User: The target is 5-(carboxyamino)imidazole ribonucleotide mutase from Pseudomonas.

Target sequence: MITPTNALIVVLEKLGIPYEVKVVSAHRTPDLLFQYADEAESRGIEVIIAGAGGAAHLPGMCAAKTHLPVLGVPVQSSMLSGVDSLLSIVQMPAGIPVATLAIGKAGAINAALLSASILGAKHPQFHAVLKKFRAEQTDSVLDNPDPRIA

Starting nanobody, numbered sequentially along the chain: DVQLVESGGGLVQPGGSLRLSCAASGRTEGIYFMGWFRQAPGKEREFVVAISKKGIIIDAVSLEGRFTISRDNAKNTVYLQINSLRPEDTAVYYCASLFLERDKKRGRWELGEYWGQGTLVTVSS

Structure prediction before any mutation:
Amino acid sequence: MITPTNALIVVLEKLGIPYEVKVVSAHRTPDLLFQYADEAESRGIEVIIAGAGGAAHLPGMCAAKTHLPVLGVPVQSSMLSGVDSLLSIVQMPAGIPVATLAIGKAGAINAALLSASILGAKHPQFHAVLKKFRAEQTDSVLDNPDPRIA
Amino acid sequence: DVQLVESGGGLVQPGGSLRLSCAASGRTEGIYFMGWFRQAPGKEREFVVAISKKGIIIDAVSLEGRFTISRDNAKNTVYLQINSLRPEDTAVYYCASLFLERDKKRGRWELGEYWGQGTLVTVSS
């Protein structure tokens, strides 16, 4: 059940970030993807997180149609452990950036955290929530200063 | 620890309906998702539907809305309503949960998952 999408949602809910989820096939419904990306800013969306596996064109296609920040999360593929996904997303031509995160779960978690950073510039509550999240990690390390001990 | 127990599987006729239950017990405060997967004979396990702690529902587009998830927070239970059953819906249905906890050894948040044992749904005349 740990998928990049579900990991992303868990952290977004932990951080209290309002979100929506749209499942889109870049190969089957490209017009739907372009419409979503084109309308996102006027609908009040401030950050787009796009996950894709295999020949992962979705984040780049989304980024070509919007000025909103697009965070790309490569998902693990059955054949190459997500390296093909990563290369498809990170190799964007100049002028169409996708901020590319780690493959899989780690990238999804960090996409949520980076979204809080981006949103925090305009909405101070997300800056505060991100600080709390990081402080809770630090408190755990201080409570157990020897990393070899649980 | 979290334990998940599915129930409600059985034999049904095509066109019928079935309601599966998944009861969570143990330390359930950290659960952020509960949901359903299925595995038909000779196929890989596939996602059906899940519900987040805040009630956001994620479902598989290919299932055409015939699968509905609901949650009873007082009982820590999720339900899967399956309507208009077809022979291709025959599978073992698994409940799964996704939780967030601190890894005290590494001082960071970690994601974990628990799975039920599965309940068999058979659709045949």

Model: All structures and outcomes here are computed, not measured, and come from scoring the interface of each predicted complex.

User: What does K104R do in the binder's CDR3?

Model: Computed binding goes up, and this candidate becomes the current lead. K104 only grazes the target's S140 and N144, whereas R104 hydrogen-bonds to N144. That bond uses the binder's backbone, so the gain may reflect loop placement more than the arginine's charged tip.

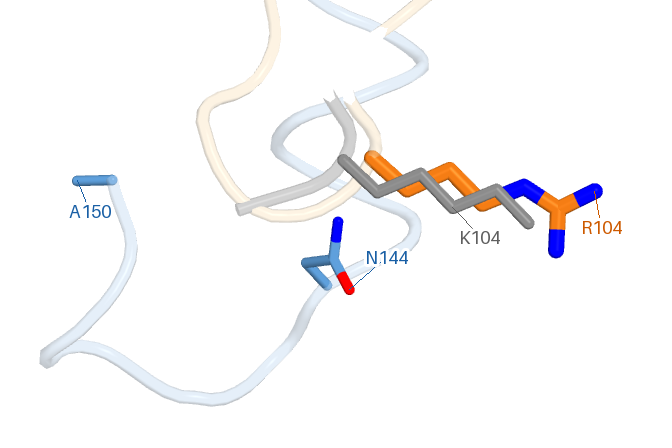
K104R near target N144 and A150, with the old side chain gray, the new one orange and target residues blue. Dashes in these pictures mark polar contacts in a single prediction; the discussion ignores those that don't recur across predictions.

User: What about Y32Q in CDR1?

Model: It is far inferior by the score, so Y32 stays. The tyrosine lies against V10, E13 and K14 on a target helix. With glutamine, no reliable binding pose emerges, perhaps because a flexible amide cannot replace that broad ring.

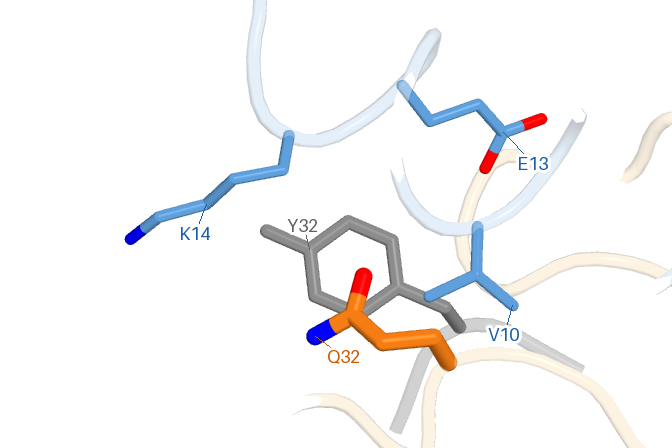
Y32Q with target V10, E13 and K14.

User: And L98W in CDR3?

Model: Computed binding drops sharply, and the mutation is set aside. L98 nestles among the target's M1, I2, N6 and V10. The tryptophan candidate cannot be placed with confidence, which suggests that the larger ring fits poorly among its present neighbors.

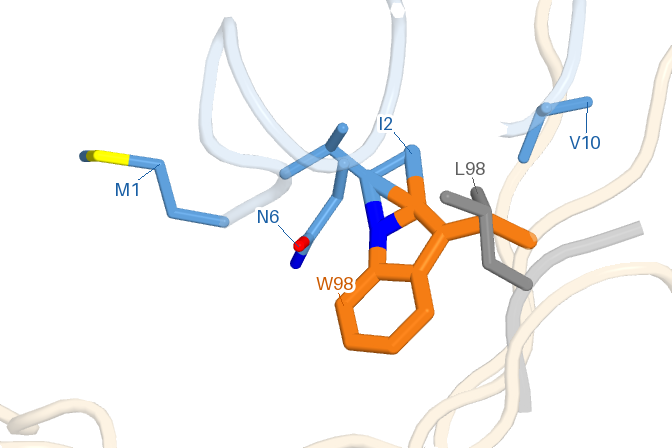
L98W with target M1, I2, N6 and V10.

User: How does W109R in the same loop fare?

Model: By the score it is far inferior, and the current lead stands. The binder's W109 spans target K14, F133, E136 and Q137. Arginine yields no dependable pose. It could in principle pair with E136, but the wide aromatic face probably matters more.

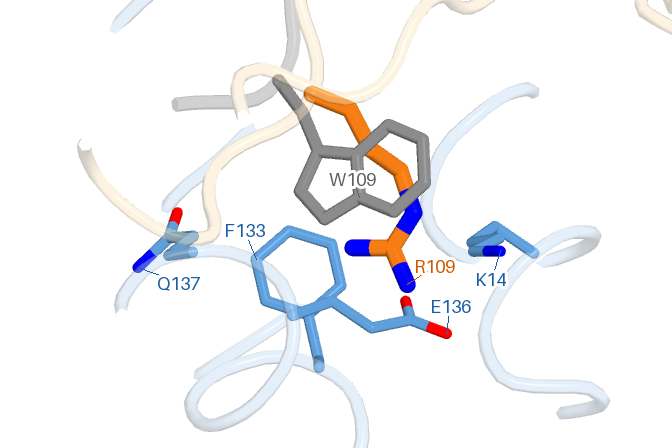
W109R, laid onto the earlier design's pose, with target K14, F133, E136 and Q137.

User: What happens with R102M, also in CDR3?

Model: This candidate is superior by the score and takes over as the current lead, retaining R104. Arginine's hydrogen bond to target S140 gives way to methionine lying along E136, Q137 and S140. The binder's W109 also gains a backbone hydrogen bond to Q137. Polar residues have carbon-rich stretches too, and covering them seems worth more here than the old bond.

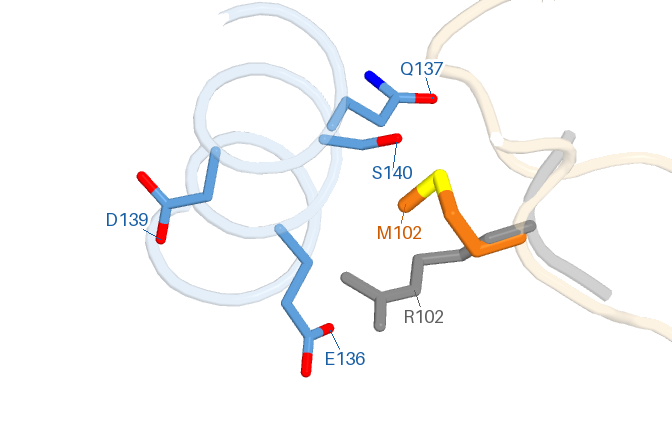
R102M with target E136, Q137, D139 and S140.

User: What about G35E+S52A+I58H+G107F, across all three CDRs?

Model: Computed binding goes down, and none of these is kept. E35 gains a hydrogen bond to target N6, H58 meets I9 and Y19, and F107 covers S140, V141 and N144. However, A52 cannot make serine's hydrogen bond to target E13, the binder's K53 loses its backbone bond there, and its F33 and L98 leave target M1. Those losses may outweigh the additions, though no single mutation can be blamed.

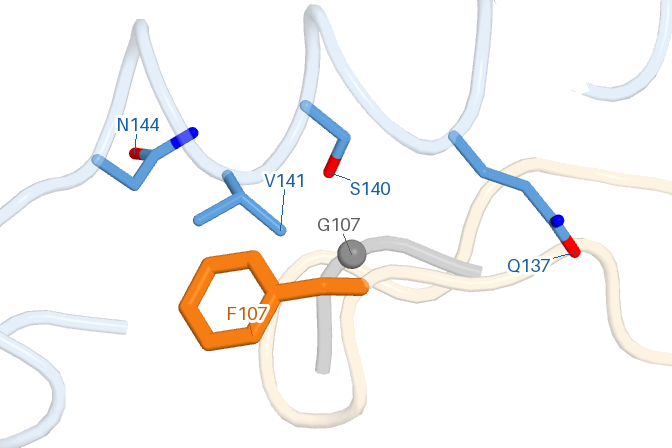
G107F with target Q137, S140, V141 and N144.

User: And S52W+I58T+L98F+L100M, in CDR2 and CDR3?

Model: The candidate is far inferior by the score and is discarded. In the current lead, S52 bonds to target E13, I58 brushes N6 and I9, and both leucines rest on V10. No trustworthy pose remains. Crowding from the new rings is plausible, but the effects cannot be separated.

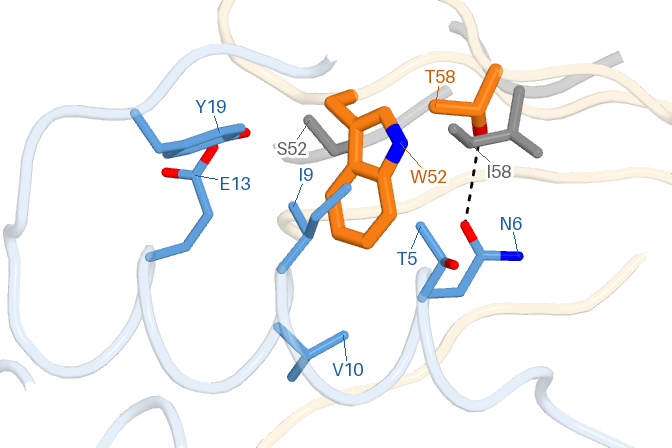
S52W and I58T with target T5, N6, I9, V10, E13 and Y19.

User: What does L98W do now that M102 is present?

Model: Computed binding again falls steeply, so L98 stays. Trading leucine's fit against target M1, I2, N6 and V10 for tryptophan still gives no credible pose. M102 works on another helix and apparently does nothing to accommodate the ring.

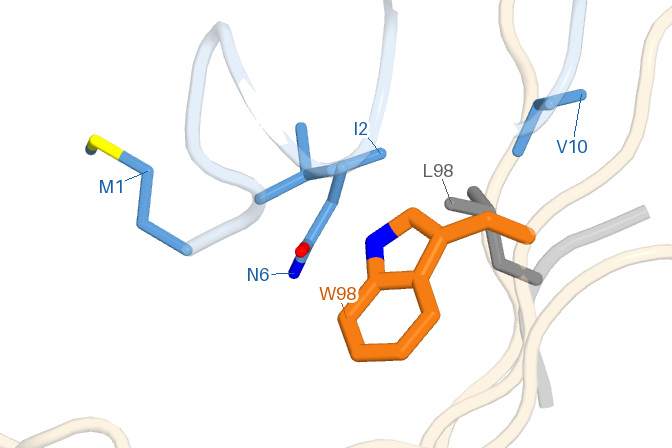
L98W with target M1, I2, N6 and V10.

User: How about G35N+S52I+L98M+E113Q?

Model: It is far inferior by the score, leaving the current lead in place. The binder's G35, L98 and E113 all sit by the target's N-terminus, where E113 hydrogen-bonds to the backbone of M1 and I2. The candidate alters that cluster and removes the hydroxyl that bonds to target E13. Its pose is too uncertain to show which change matters.

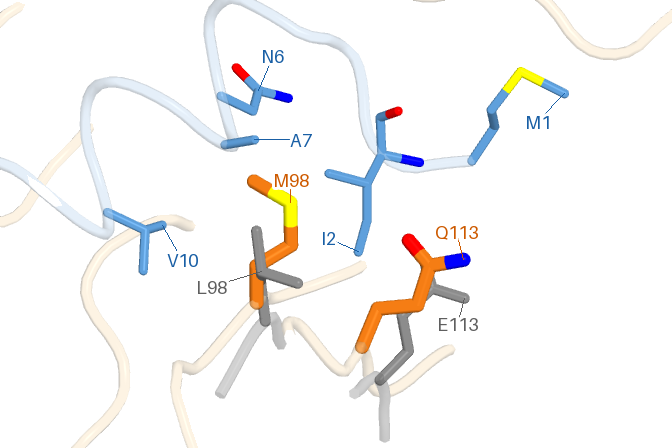
L98M and E113Q with target M1, I2, N6, A7 and V10.

User: What comes of F33Y+K53Y+K54R+M102V?

Model: Computed binding is essentially unchanged, and the current lead stays. R54 keeps its hold on target E13 and adds a hydrogen bond to the backbone of I17, while the binder's S52 gains one to Y19. Meanwhile Y53 loses the backbone bond to E13, V102 no longer reaches Q137, and Y33 and L98 withdraw from the target's N-terminus. Gains and losses seem to cancel.

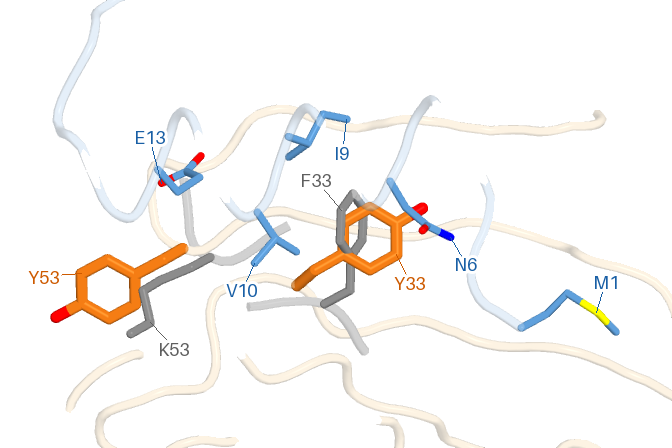
F33Y and K53Y with target M1, N6, I9, V10 and E13.

User: And L100M alone?

Model: It is about level by the score and is not adopted. Methionine keeps leucine's contacts with target V10 and K14 and extends to V11. The site appears to accept either hydrophobic chain, and the extra contact brings no clear benefit.

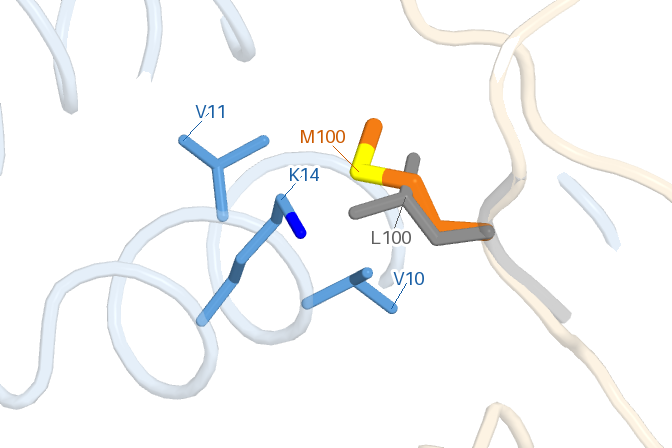
L100M with target V10, V11 and K14.

User: What does Y32F do?

Model: Computed binding goes down, so tyrosine remains. Phenylalanine still covers target V10, E13 and K14, although the binder's neighboring F33 loses M1. The ring preserves a pose where glutamine does not, but the contacts do not clearly explain why the hydroxyl helps.

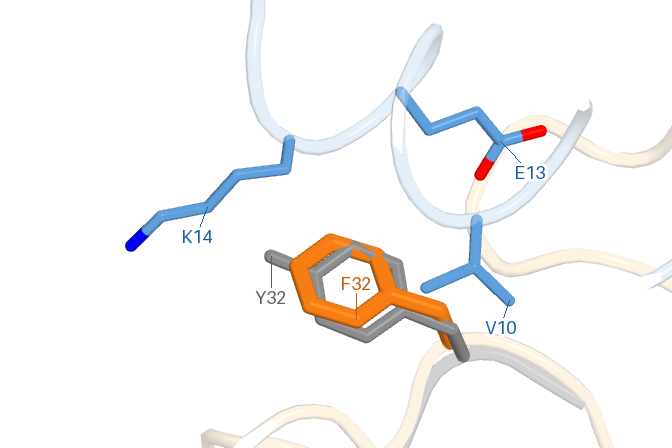
Y32F with target V10, E13 and K14.

User: What about F33E+G35A+S52V+R108Q?

Model: The score rates it far inferior, and it is dropped. E33 hydrogen-bonds to target N6 but gives up phenylalanine's packing on M1, I9 and V10. V52 touches I9 and E13 without serine's hydrogen bond, and the binder's K53 and K54 lose their backbone bonds to E13. A35 makes no lasting contact, and Q108 stays peripheral. A charge beside a hydrophobic patch and a loosened grip on E13 could both contribute.

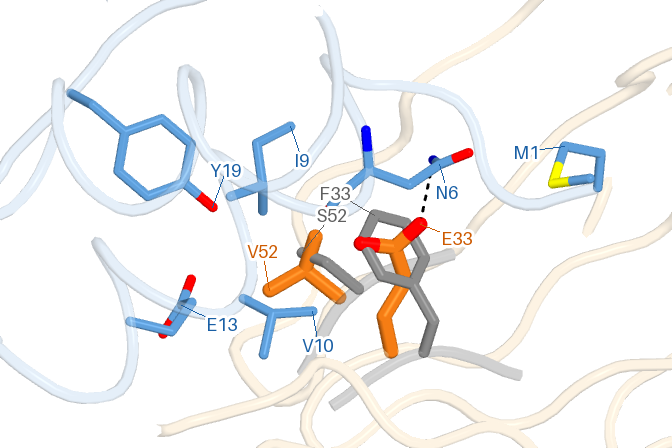
F33E and S52V with target M1, N6, I9, V10, E13 and Y19.

User: How does F33V+L98W+L100M+L111I fare?

Model: Computed binding goes up, making this the current lead with all four mutations. V33 keeps target I9 and V10 but releases M1 and N6, and W98 rests only on I2. M100 adds V11 and F133 to leucine's contacts, while I111 trades target K105 for I109. In CDR2, S52 gains a hydrogen bond to target Y19, and I58 meets T5 and V21. The binder's E113 loses its bonds to the N-terminus.

Since L98W alone is strongly unfavorable and L100M alone is neutral, context matters. Shrinking F33 may make room for W98, but no candidate isolates that pairing.

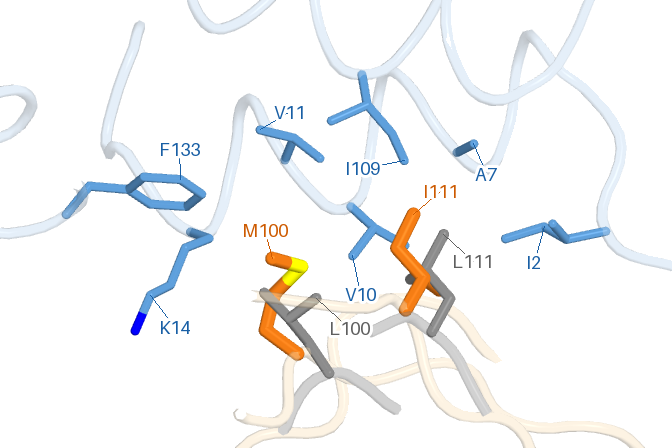
L111I and L100M with target I2, A7, V10, V11, K14, I109 and F133.

User: And W98R?

Model: It is far inferior by the score, so W98 is retained. Arginine still touches target I2, and both it and the binder's E113 form hydrogen bonds to the backbone of M1, while I58 loses target V21. The new bonds probably cannot repay the cost of putting a charge in this largely hydrophobic spot.

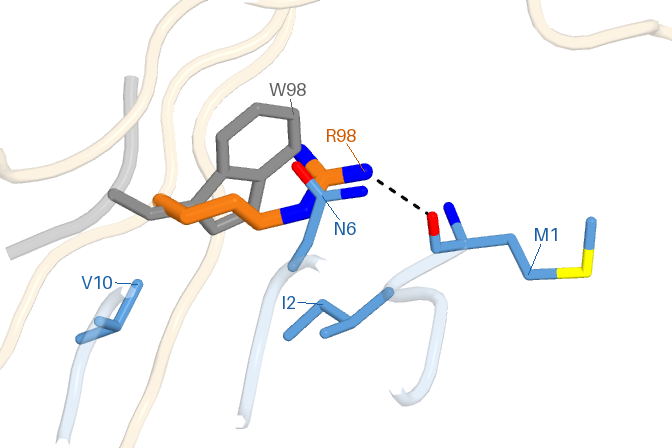
W98R with target M1, I2, N6 and V10.

User: Which design is best overall?

Model: The one carrying F33V+L98W+L100M+R102M+K104R+L111I. It is far superior to the start by the score, and its interface is predicted with confidence.

Final sequence: DVQLVESGGGLVQPGGSLRLSCAASGRTEGIYVMGWFRQAPGKEREFVVAISKKGIIIDAVSLEGRFTISRDNAKNTVYLQINSLRPEDTAVYYCASWFMEMDRKRGRWEIGEYWGQGTLVTVSS

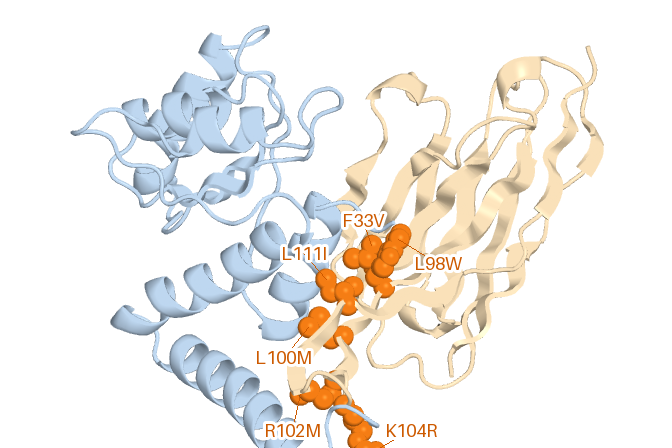
The final complex, with the target pale blue, the binder pale orange and side chains that differ from the start as orange spheres.

User: What does this target want from a binder?

Model: The predictions favor hydrophobic cover over the target's N-terminus and first helix, centered on V10. The binder's Y32, V33, M100 and I111 surround that residue, with tyrosine preferred at 32. W98 covers target I2, and framework F37 and W115 cover M1.

Target E13 is best met by the small hydroxyl of binder S52 and the backbone of K53 and K54, with I56 and I58 supplying nonpolar packing nearby. Along the target helix from F133 to S140, the predictions favor tryptophan at binder position 109 and an uncharged chain such as methionine at 102, with R104 reaching target N144 beyond it.

They disfavor glutamine at binder position 32, arginine at 98 or 109, and tryptophan at 98 without accompanying changes. Every candidate replacing S52 also ranks lower, though always alongside other mutations. An added hydrogen bond is no guarantee of better computed binding, especially where it costs hydrophobic packing.